The surface this nanobody covers is a helical face and the neighboring N-terminal stretch of an acetolactate synthase from Rhodobacterales, whose sequence here may be just one domain. All structures and outcomes are computed, not measured.

The target sequence is MPSGQEISFYDVVEDADAHEGGLWRYRFLTPGISRDGGTVPVETALADIEALCGTFVVADLGRFDVAPDRVVITFMDRPVVFGQATPEATQFFEAFLIEDGKCIWEGF

The starting nanobody is EVQLVESGGGQVETGGSLRLSCQASGSLDDIIMIAWFRQRPGKEREFVATIFIDDDTKTYGSSVKGRFTISRDNAKSTVYLQMNSLKPEDTAVYYCYAFGNYGQSWGQGTQVTVSS

This is the structural model for those sequences.
Amino acid sequence: MPSGQEISFYDVVEDADAHEGGLWRYRFLTPGISRDGGTVPVETALADIEALCGTFVVADLGRFDVAPDRVVITFMDRPVVFGQATPEATQFFEAFLIEDGKCIWEGF
Amino acid sequence: EVQLVESGGGQVETGGSLRLSCQASGSLDDIIMIAWFRQRPGKEREFVATIFIDDDTKTYGSSVKGRFTISRDNAKSTVYLQMNSLKPEDTAVYYCYAFGNYGQSWGQGTQVTVSS
Repeated sequence: MPSGQEISFYDVVEDADAHEGGLWRYRFLTPGISRDGGTVPVETALADIEALCGTFVVADLGRFDVAPDRVVITFMDRPVVFGQATPEATQFFEAFLIEDGKCIWEGF
Repeated sequence: EVQLVESGGGQVETGGSLRLSCQASGSLDDIIMIAWFRQRPGKEREFVATIFIDDDTKTYGSSVKGRFTISRDNAKSTVYLQMNSLKPEDTAVYYCYAFGNYGQSWGQGTQVTVSS
């Protein structure tokens, strides 16, 4: 069912000022979303993001005594320095509320 | 790229135990974590337990913590889920999941049925 694209975990960025209950940004490298030769359309990439939240992200959050109540999952077609504008990079993201080990799409 | 084969499912009475196995067919060196998920009848798939390959960190869902134990045998490329004190609510199809450098993989699932 998933897109079958290659997905690599890149990092987690803690955004301490973004939300009172905590917000972490899980970033993944996904060359397939690139506008310069990628074959994964945006709607498919967003479905992959939702699936990753319910699987990898939920499991990873379990490692920490203090975990955020929100996450943003980002796909990047190349490494991006967080906080810098990188207009040549293709990036897709979605935000989720984490409730009792479950991901709830926030739509923001 | 990594194939996963689950085994060890079956029927057991309330209070009983089962051990599930998940054998990976590829190199574990490319795997970040292996996890168990389950899908109860009429419910969404839910997290059960995970083990991280590089540091052996283990985590559990709140409904199974204290009753289920995840472990691994590197020589057999196998991850186990020991399920003790089973309840009818644990009846589900249990899926093995792996995430690694080149993506994610799911097993085909194994049925666990806990009778009263």

Residues are numbered sequentially along each chain, without an antibody numbering scheme. At the start, the nanobody's framework, CDR1 and CDR2 cover the target's helical residues from Thr55 to Arg63, while CDR3 reaches toward target Ser8 and Phe28. Every change is made to the nanobody and compared with the current lead, initially the starting design.

What does Asp30→Ser do at a CDR1 position with no stable hold on the target? It is predicted to be harmless, and the lead stays. Serine makes no lasting contact either, so the charge here seems to matter little.

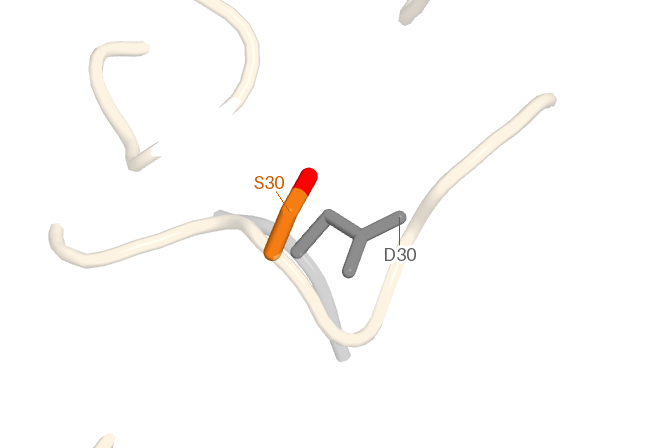
Asp30→Ser, with no target residue near enough to draw; close-ups show old side chains in gray, new ones in orange and target residues in blue. Only one of the repeated predictions is pictured each time, with dashes for its possible hydrogen bonds; the description keeps to bonds found in a majority of the models.

What about Tyr102→Lys in CDR3, where the tyrosine grazes target Glu6 and Ile7? The variant ranks about level with the lead and is not kept. Lysine finds no steady partner, despite the nearby acid.

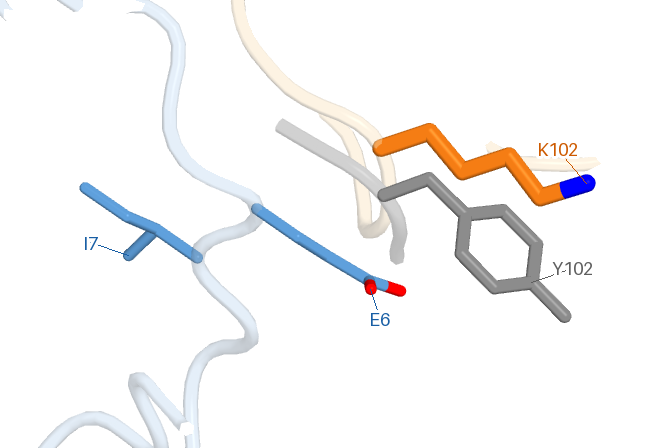
Tyr102→Lys beside target Glu6 and Ile7.

And Tyr102→Phe, which removes only the hydroxyl from that lightly touching ring? Again the calculation has no preference, and the lead stays. Phenylalanine forms no stable contact, suggesting that the tyrosine contributes little.

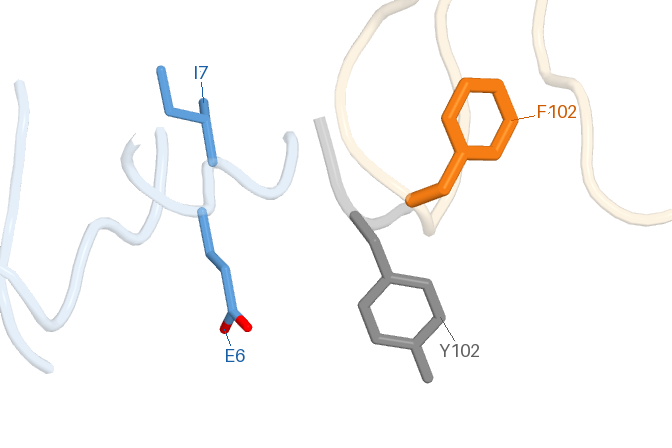
Tyr102→Phe beside target Glu6 and Ile7.

What happens with Met33→Ser and Asp55→Lys together, when the CDR1 methionine rests on target Phe56 and Ala59 and the CDR2 aspartate forms a salt bridge with target Arg63? The pair is strongly disfavored by the calculation. No reliable pose emerges. Lost hydrophobic contact and a positive charge facing arginine could each be responsible.

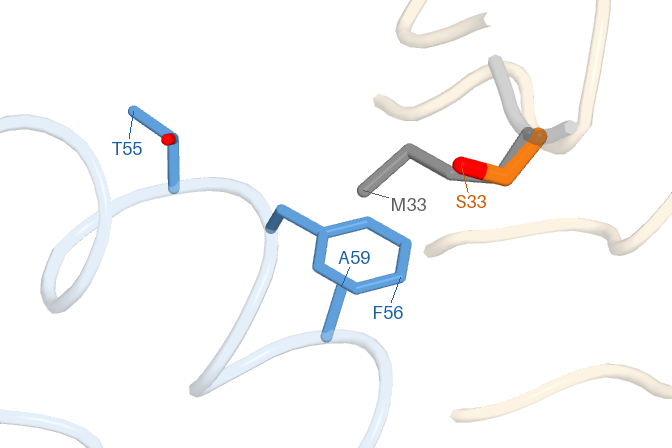
Met33→Ser near target Thr55, Phe56 and Ala59.

How does Gln104→Ile fare in CDR3, where glutamine only brushes target Leu52 and Thr55? It is predicted to be helpful and becomes the current lead. Isoleucine settles against target Met1 and Ile7, greasy neighbors that probably suit it better than a polar amide. The gain comes even though the nanobody's Phe47 loses touch with target Val58 and Ala59.

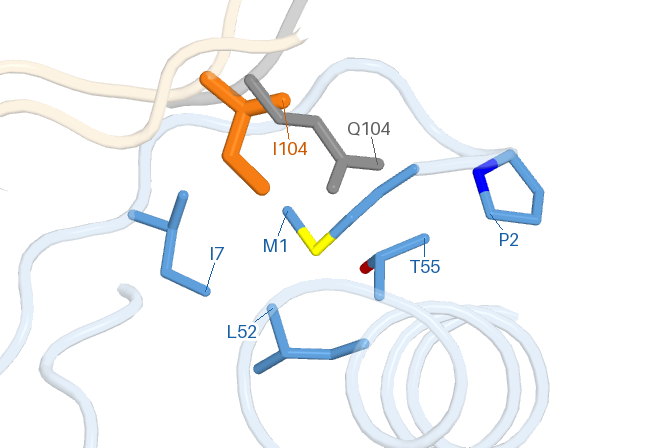
Gln104→Ile among target Met1, Ile7, Leu52 and Thr55.

What comes of Thr59→Ala, shortening a CDR2 side chain that lies against target Gly62 and Arg63? The design ranks far higher and is carried forward. Alanine keeps both contacts, the nanobody's Phe47 regains target Val58 and Ala59, and its Thr57 now hydrogen-bonds to target Arg63. The smaller residue may let the nanobody sit more snugly on the helix.

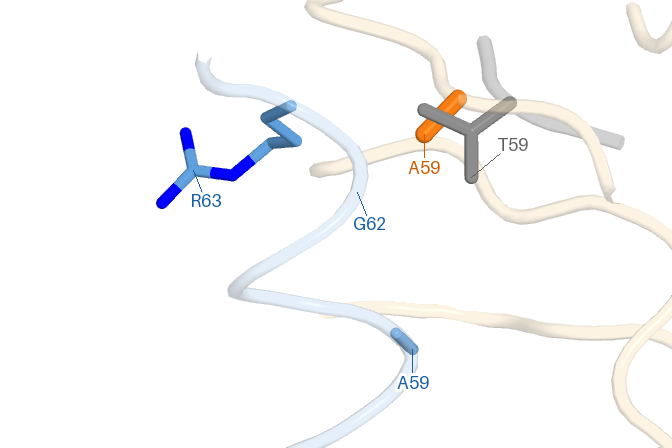
Thr59→Ala facing target Ala59, Gly62 and Arg63.

What follows from Tyr97→Ile, when this CDR3 tyrosine both leans on and hydrogen-bonds to target Thr55? By the model, the variant is much less likely to bind. Isoleucine still touches that threonine but cannot hydrogen-bond with its side chain. The nanobody's salt bridge and hydrogen bond to target Arg63 also disappear, so the tyrosine may help position the whole interface.

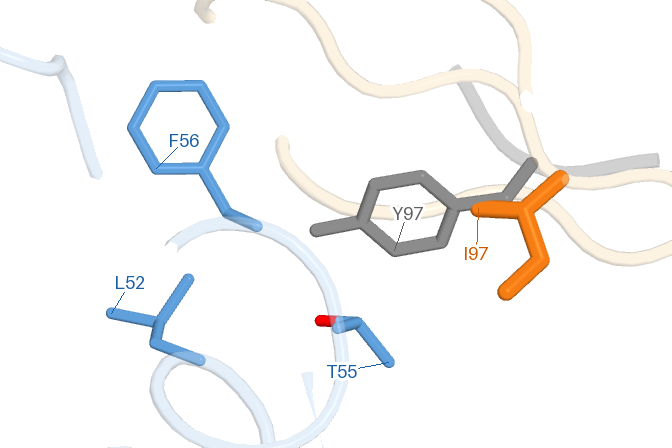
Tyr97→Ile near target Leu52, Thr55 and Phe56.

How do Phe52→Arg and Phe99→Leu perform together? In CDR2, Phe52 lies against target Asp60 and Arg63; in CDR3, Phe99 nestles among target Ile7, Ser8, Phe9, Phe28, Leu52 and Phe56. The pair is predicted to be very harmful. Arginine gains a salt bridge to target Asp60 but sits near the like charge of Arg63, while leucine retains only target Phe56. Repulsion, a poorly filled pocket or both could explain the drop.

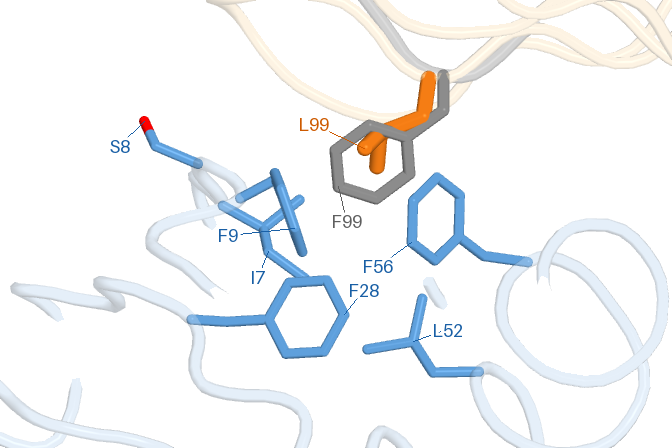
Phe99→Leu among target Ile7, Phe9, Phe28, Leu52 and Phe56.

And Phe52→Leu with Phe99→Asn, replacing the same rings at the helix and the pocket? This design ranks far lower, and the model cannot place it with confidence. A small polar amide seems ill suited to the hydrophobic pocket, though the two changes cannot be separated.

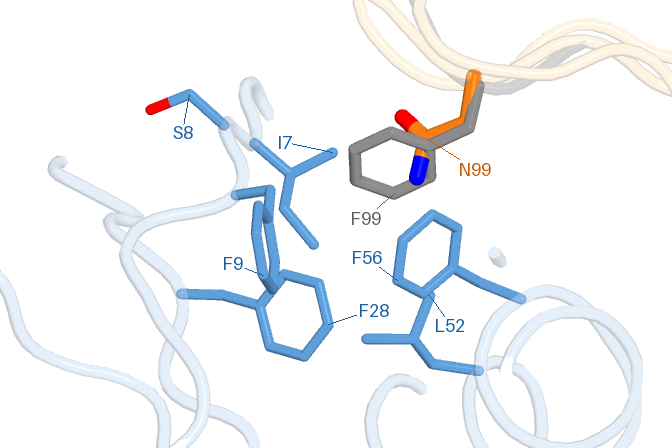
Phe99→Asn, overlaid on the earlier design's pose, near target Phe9, Phe28 and Phe56.

What if Asp55→Trp replaces the salt-bridge partner of target Arg63, while Ile104→Thr alters the contact with target Met1 and Ile7? The calculation disfavors the combination. Tryptophan finds no steady contact, and the nanobody's Thr57 loses its hydrogen bond to the arginine. The new threonine touches target Met1 and hydrogen-bonds to its backbone but lets go of Ile7, so both sites may contribute.

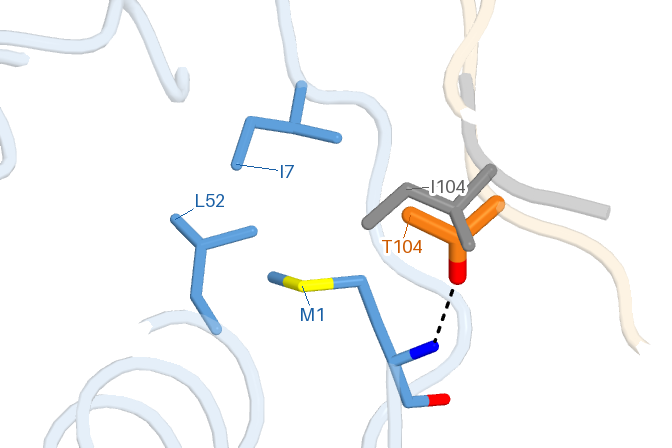
Ile104→Thr near target Met1, Ile7 and Leu52.

What does Asp55→Tyr do alone, opposite target Arg63? It leaves the nanobody far less likely to bind, by the model. Tyrosine makes no lasting contact, and the hydrogen bond from the nanobody's Thr57 goes too. This single change suggests that the aspartate anchors a small polar network around the arginine.

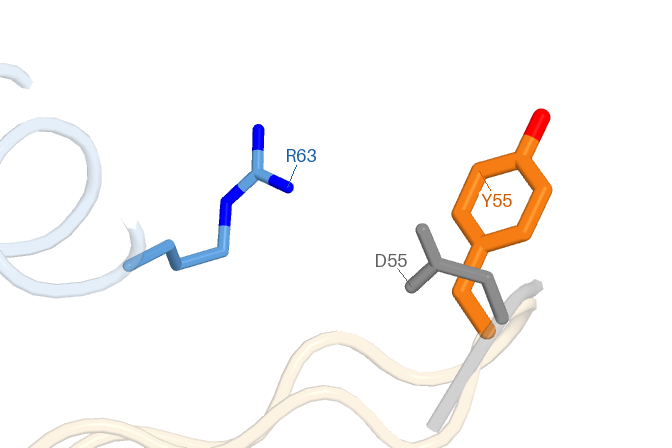
Asp55→Tyr beside target Arg63.

How about Met33→Val with Ala59→Glu, where methionine meets target Phe56 and alanine meets target Gly62 and Arg63? The variant ranks far below the current lead. It has no dependable pose. Glutamate may be too large for a spot where alanine outdid threonine, or valine too short to replace methionine.

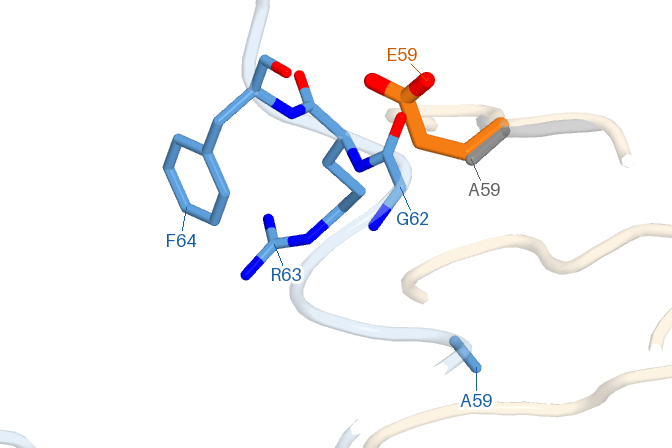
Ala59→Glu, overlaid on the earlier design's pose, near target Gly62, Arg63 and Phe64.

What is the effect of Tyr97→Trp and Phe99→Tyr, enlarging the rings at target Thr55 and in the hydrophobic pocket? Together they are predicted to be very harmful. Tryptophan touches target Thr55 and Phe56 without the old hydrogen bond. The new tyrosine hydrogen-bonds to the backbone of target Phe9, but keeps only Phe9 and Phe56 as packing partners. Both polar links to target Arg63 vanish, perhaps because the added bulk shifts the nanobody.

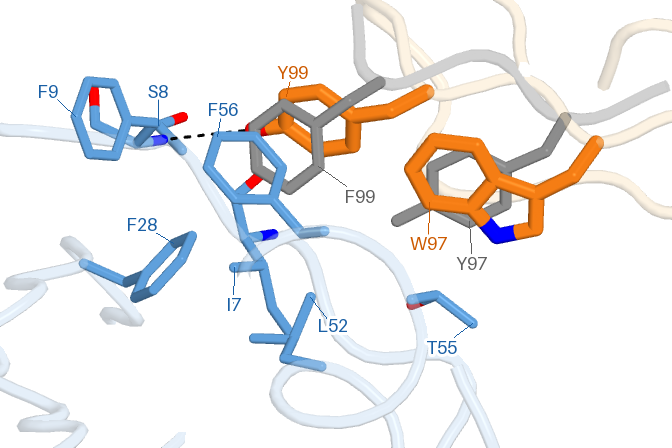
Tyr97→Trp and Phe99→Tyr near target Phe9, Phe28, Thr55 and Phe56.

Where do Phe52→Tyr and Gly103→Arg lead, given a ring against target Asp60 and Arg63 and a CDR3 glycine skimming target Ile7? The calculation strongly disfavors them. Tyrosine hydrogen-bonds to both helix residues, but the nanobody's Asp55 and Thr57 lose their polar links to target Arg63. The new arginine still only skims target Ile7. The hydroxyl may disrupt a better network, or the loop may need its glycine.

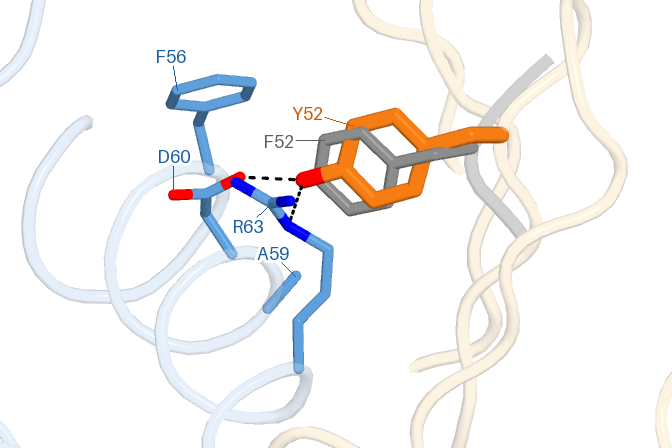
Phe52→Tyr near target Phe56, Asp60 and Arg63.

What does Thr57→Ser mean for this CDR2 residue's hydrogen bond to target Arg63? The change is predicted to be harmless but is not adopted. Serine keeps the bond, suggesting that the methyl group is dispensable. A backbone hydrogen bond also appears between the nanobody's Gly103 and target Ile7.

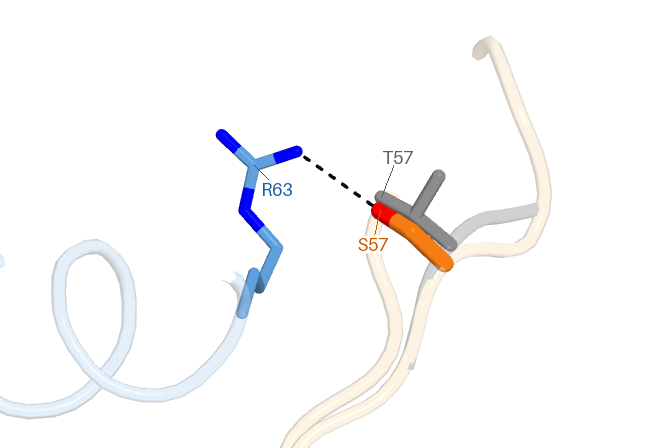
Thr57→Ser beside target Arg63.

How do Thr50→Ser and Phe52→Met fare in CDR2, where the old residues cover target Ala59, Asp60 and Arg63? The design ranks much lower. Both replacements make only glancing contact, and the salt bridge and hydrogen bond to target Arg63 are lost. The original pair probably supports the helix better.

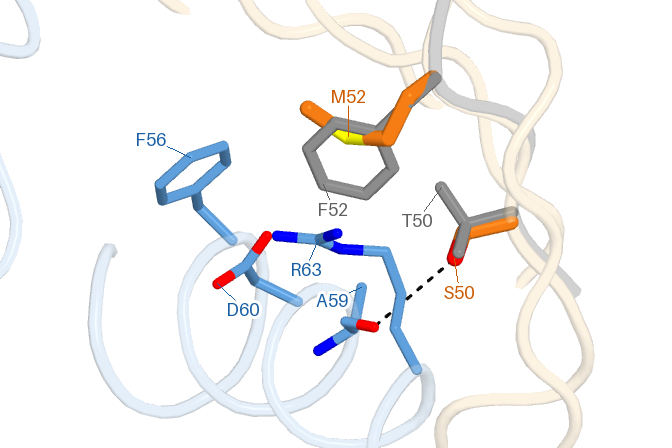
Thr50→Ser and Phe52→Met near target Ala59, Asp60 and Arg63.

What happens with Gly100→Leu and Tyr102→Lys in CDR3, where glycine has no steady contact and tyrosine grazes target Ile7? The pair is favored by the calculation and becomes the current lead. Leucine just reaches target Ile7, and lysine rests against target Glu6. The nanobody's Asn101 and Gly103 gain backbone hydrogen bonds to target Ser8 and Ile7, respectively, hinting at a better-seated loop. Lysine alone was neutral in an earlier design, but leucine was never tried alone, so the credit stays with the pair.

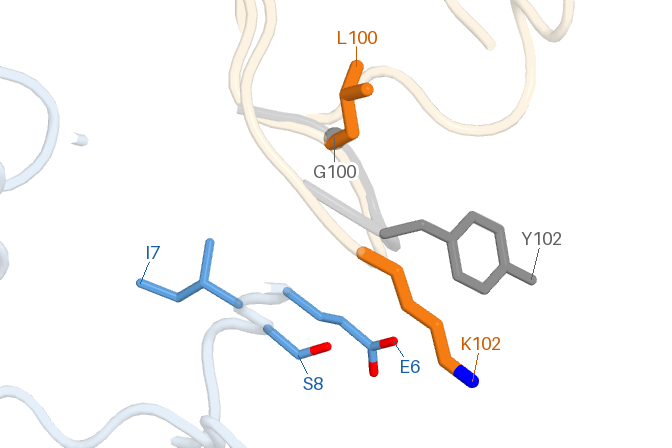
Gly100→Leu and Tyr102→Lys near target Glu6, Ile7 and Ser8.

What about Phe99→Tyr with Gly103→Pro, when the ring sits among target Ile7, Phe9, Phe28 and Phe56 and the glycine bonds to the backbone of target Ile7? By the model, binding is far less likely. No convincing pose is found. Proline restricts the backbone and has no amide hydrogen to donate, while tyrosine brings a hydroxyl to a greasy pocket; either could be costly.

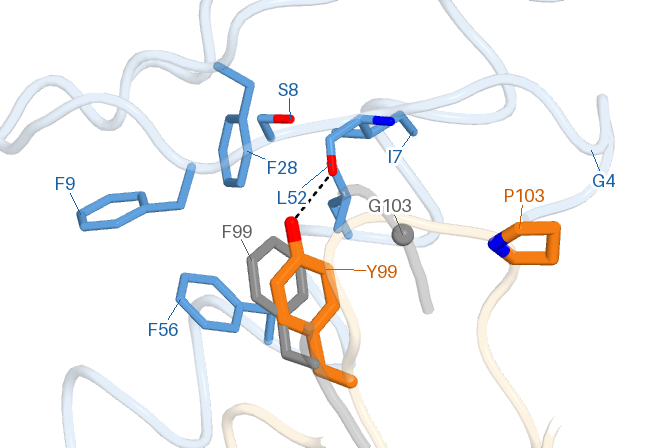
Phe99→Tyr and Gly103→Pro near target Ile7, Phe9, Phe28 and Phe56.

And Ile104→Gln, restoring the original residue where isoleucine meets target Met1 and Ile7? The reversal ranks lower. Glutamine holds only target Met1, and the nanobody's Phe99 also loses target Ile7. This agrees with the earlier hint that hydrophobic bulk suits the position.

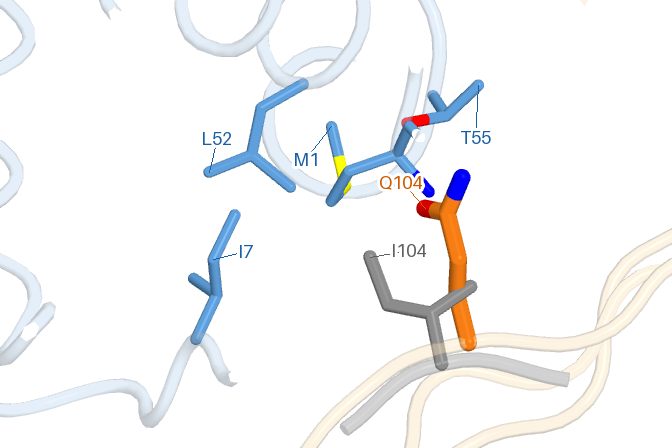
Ile104→Gln among target Met1, Ile7, Leu52 and Thr55.

The best design overall carries Thr59→Ala, Gly100→Leu, Tyr102→Lys and Gln104→Ile. It ranks far higher than the start, with a confidently predicted interface.

Its sequence is EVQLVESGGGQVETGGSLRLSCQASGSLDDIIMIAWFRQRPGKEREFVATIFIDDDTKAYGSSVKGRFTISRDNAKSTVYLQMNSLKPEDTAVYYCYAFLNKGISWGQGTQVTVSS

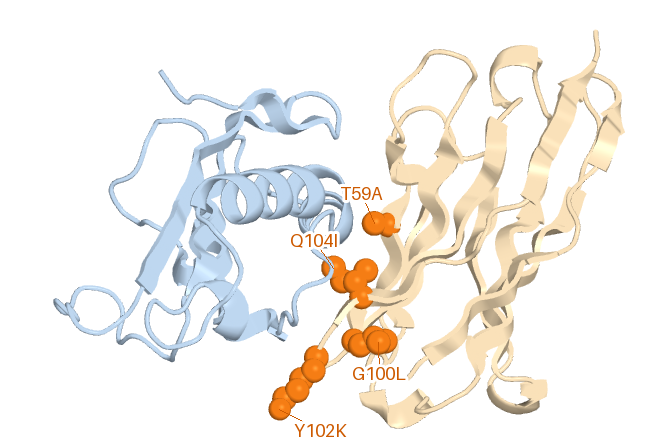
The final complex, with the target in pale blue, the nanobody in pale orange and side chains that differ from the start as orange spheres.

What, then, does this target want from a binder? Along the helix, the predictions favor nanobody Asp55 and a small hydroxyl side chain at 57 to hold target Arg63, a small alanine at 59, and Tyr97 against target Thr55. At the N-terminal stretch, they favor hydrophobic Ile104 against target Met1 and Ile7, and the Leu100 and Lys102 pair in a loop that makes backbone hydrogen bonds.

They also favor keeping nanobody Phe99 in the pocket of target Ile7, Phe9, Phe28 and Phe56, along with Phe52, Met33, Thr50 and Gly103, although these were only ever changed in pairs. The calculations argue against an aromatic in place of Asp55, isoleucine at 97 and glutamine at 104, and against gaining a new polar bond at the expense of the pocket or the network around target Arg63.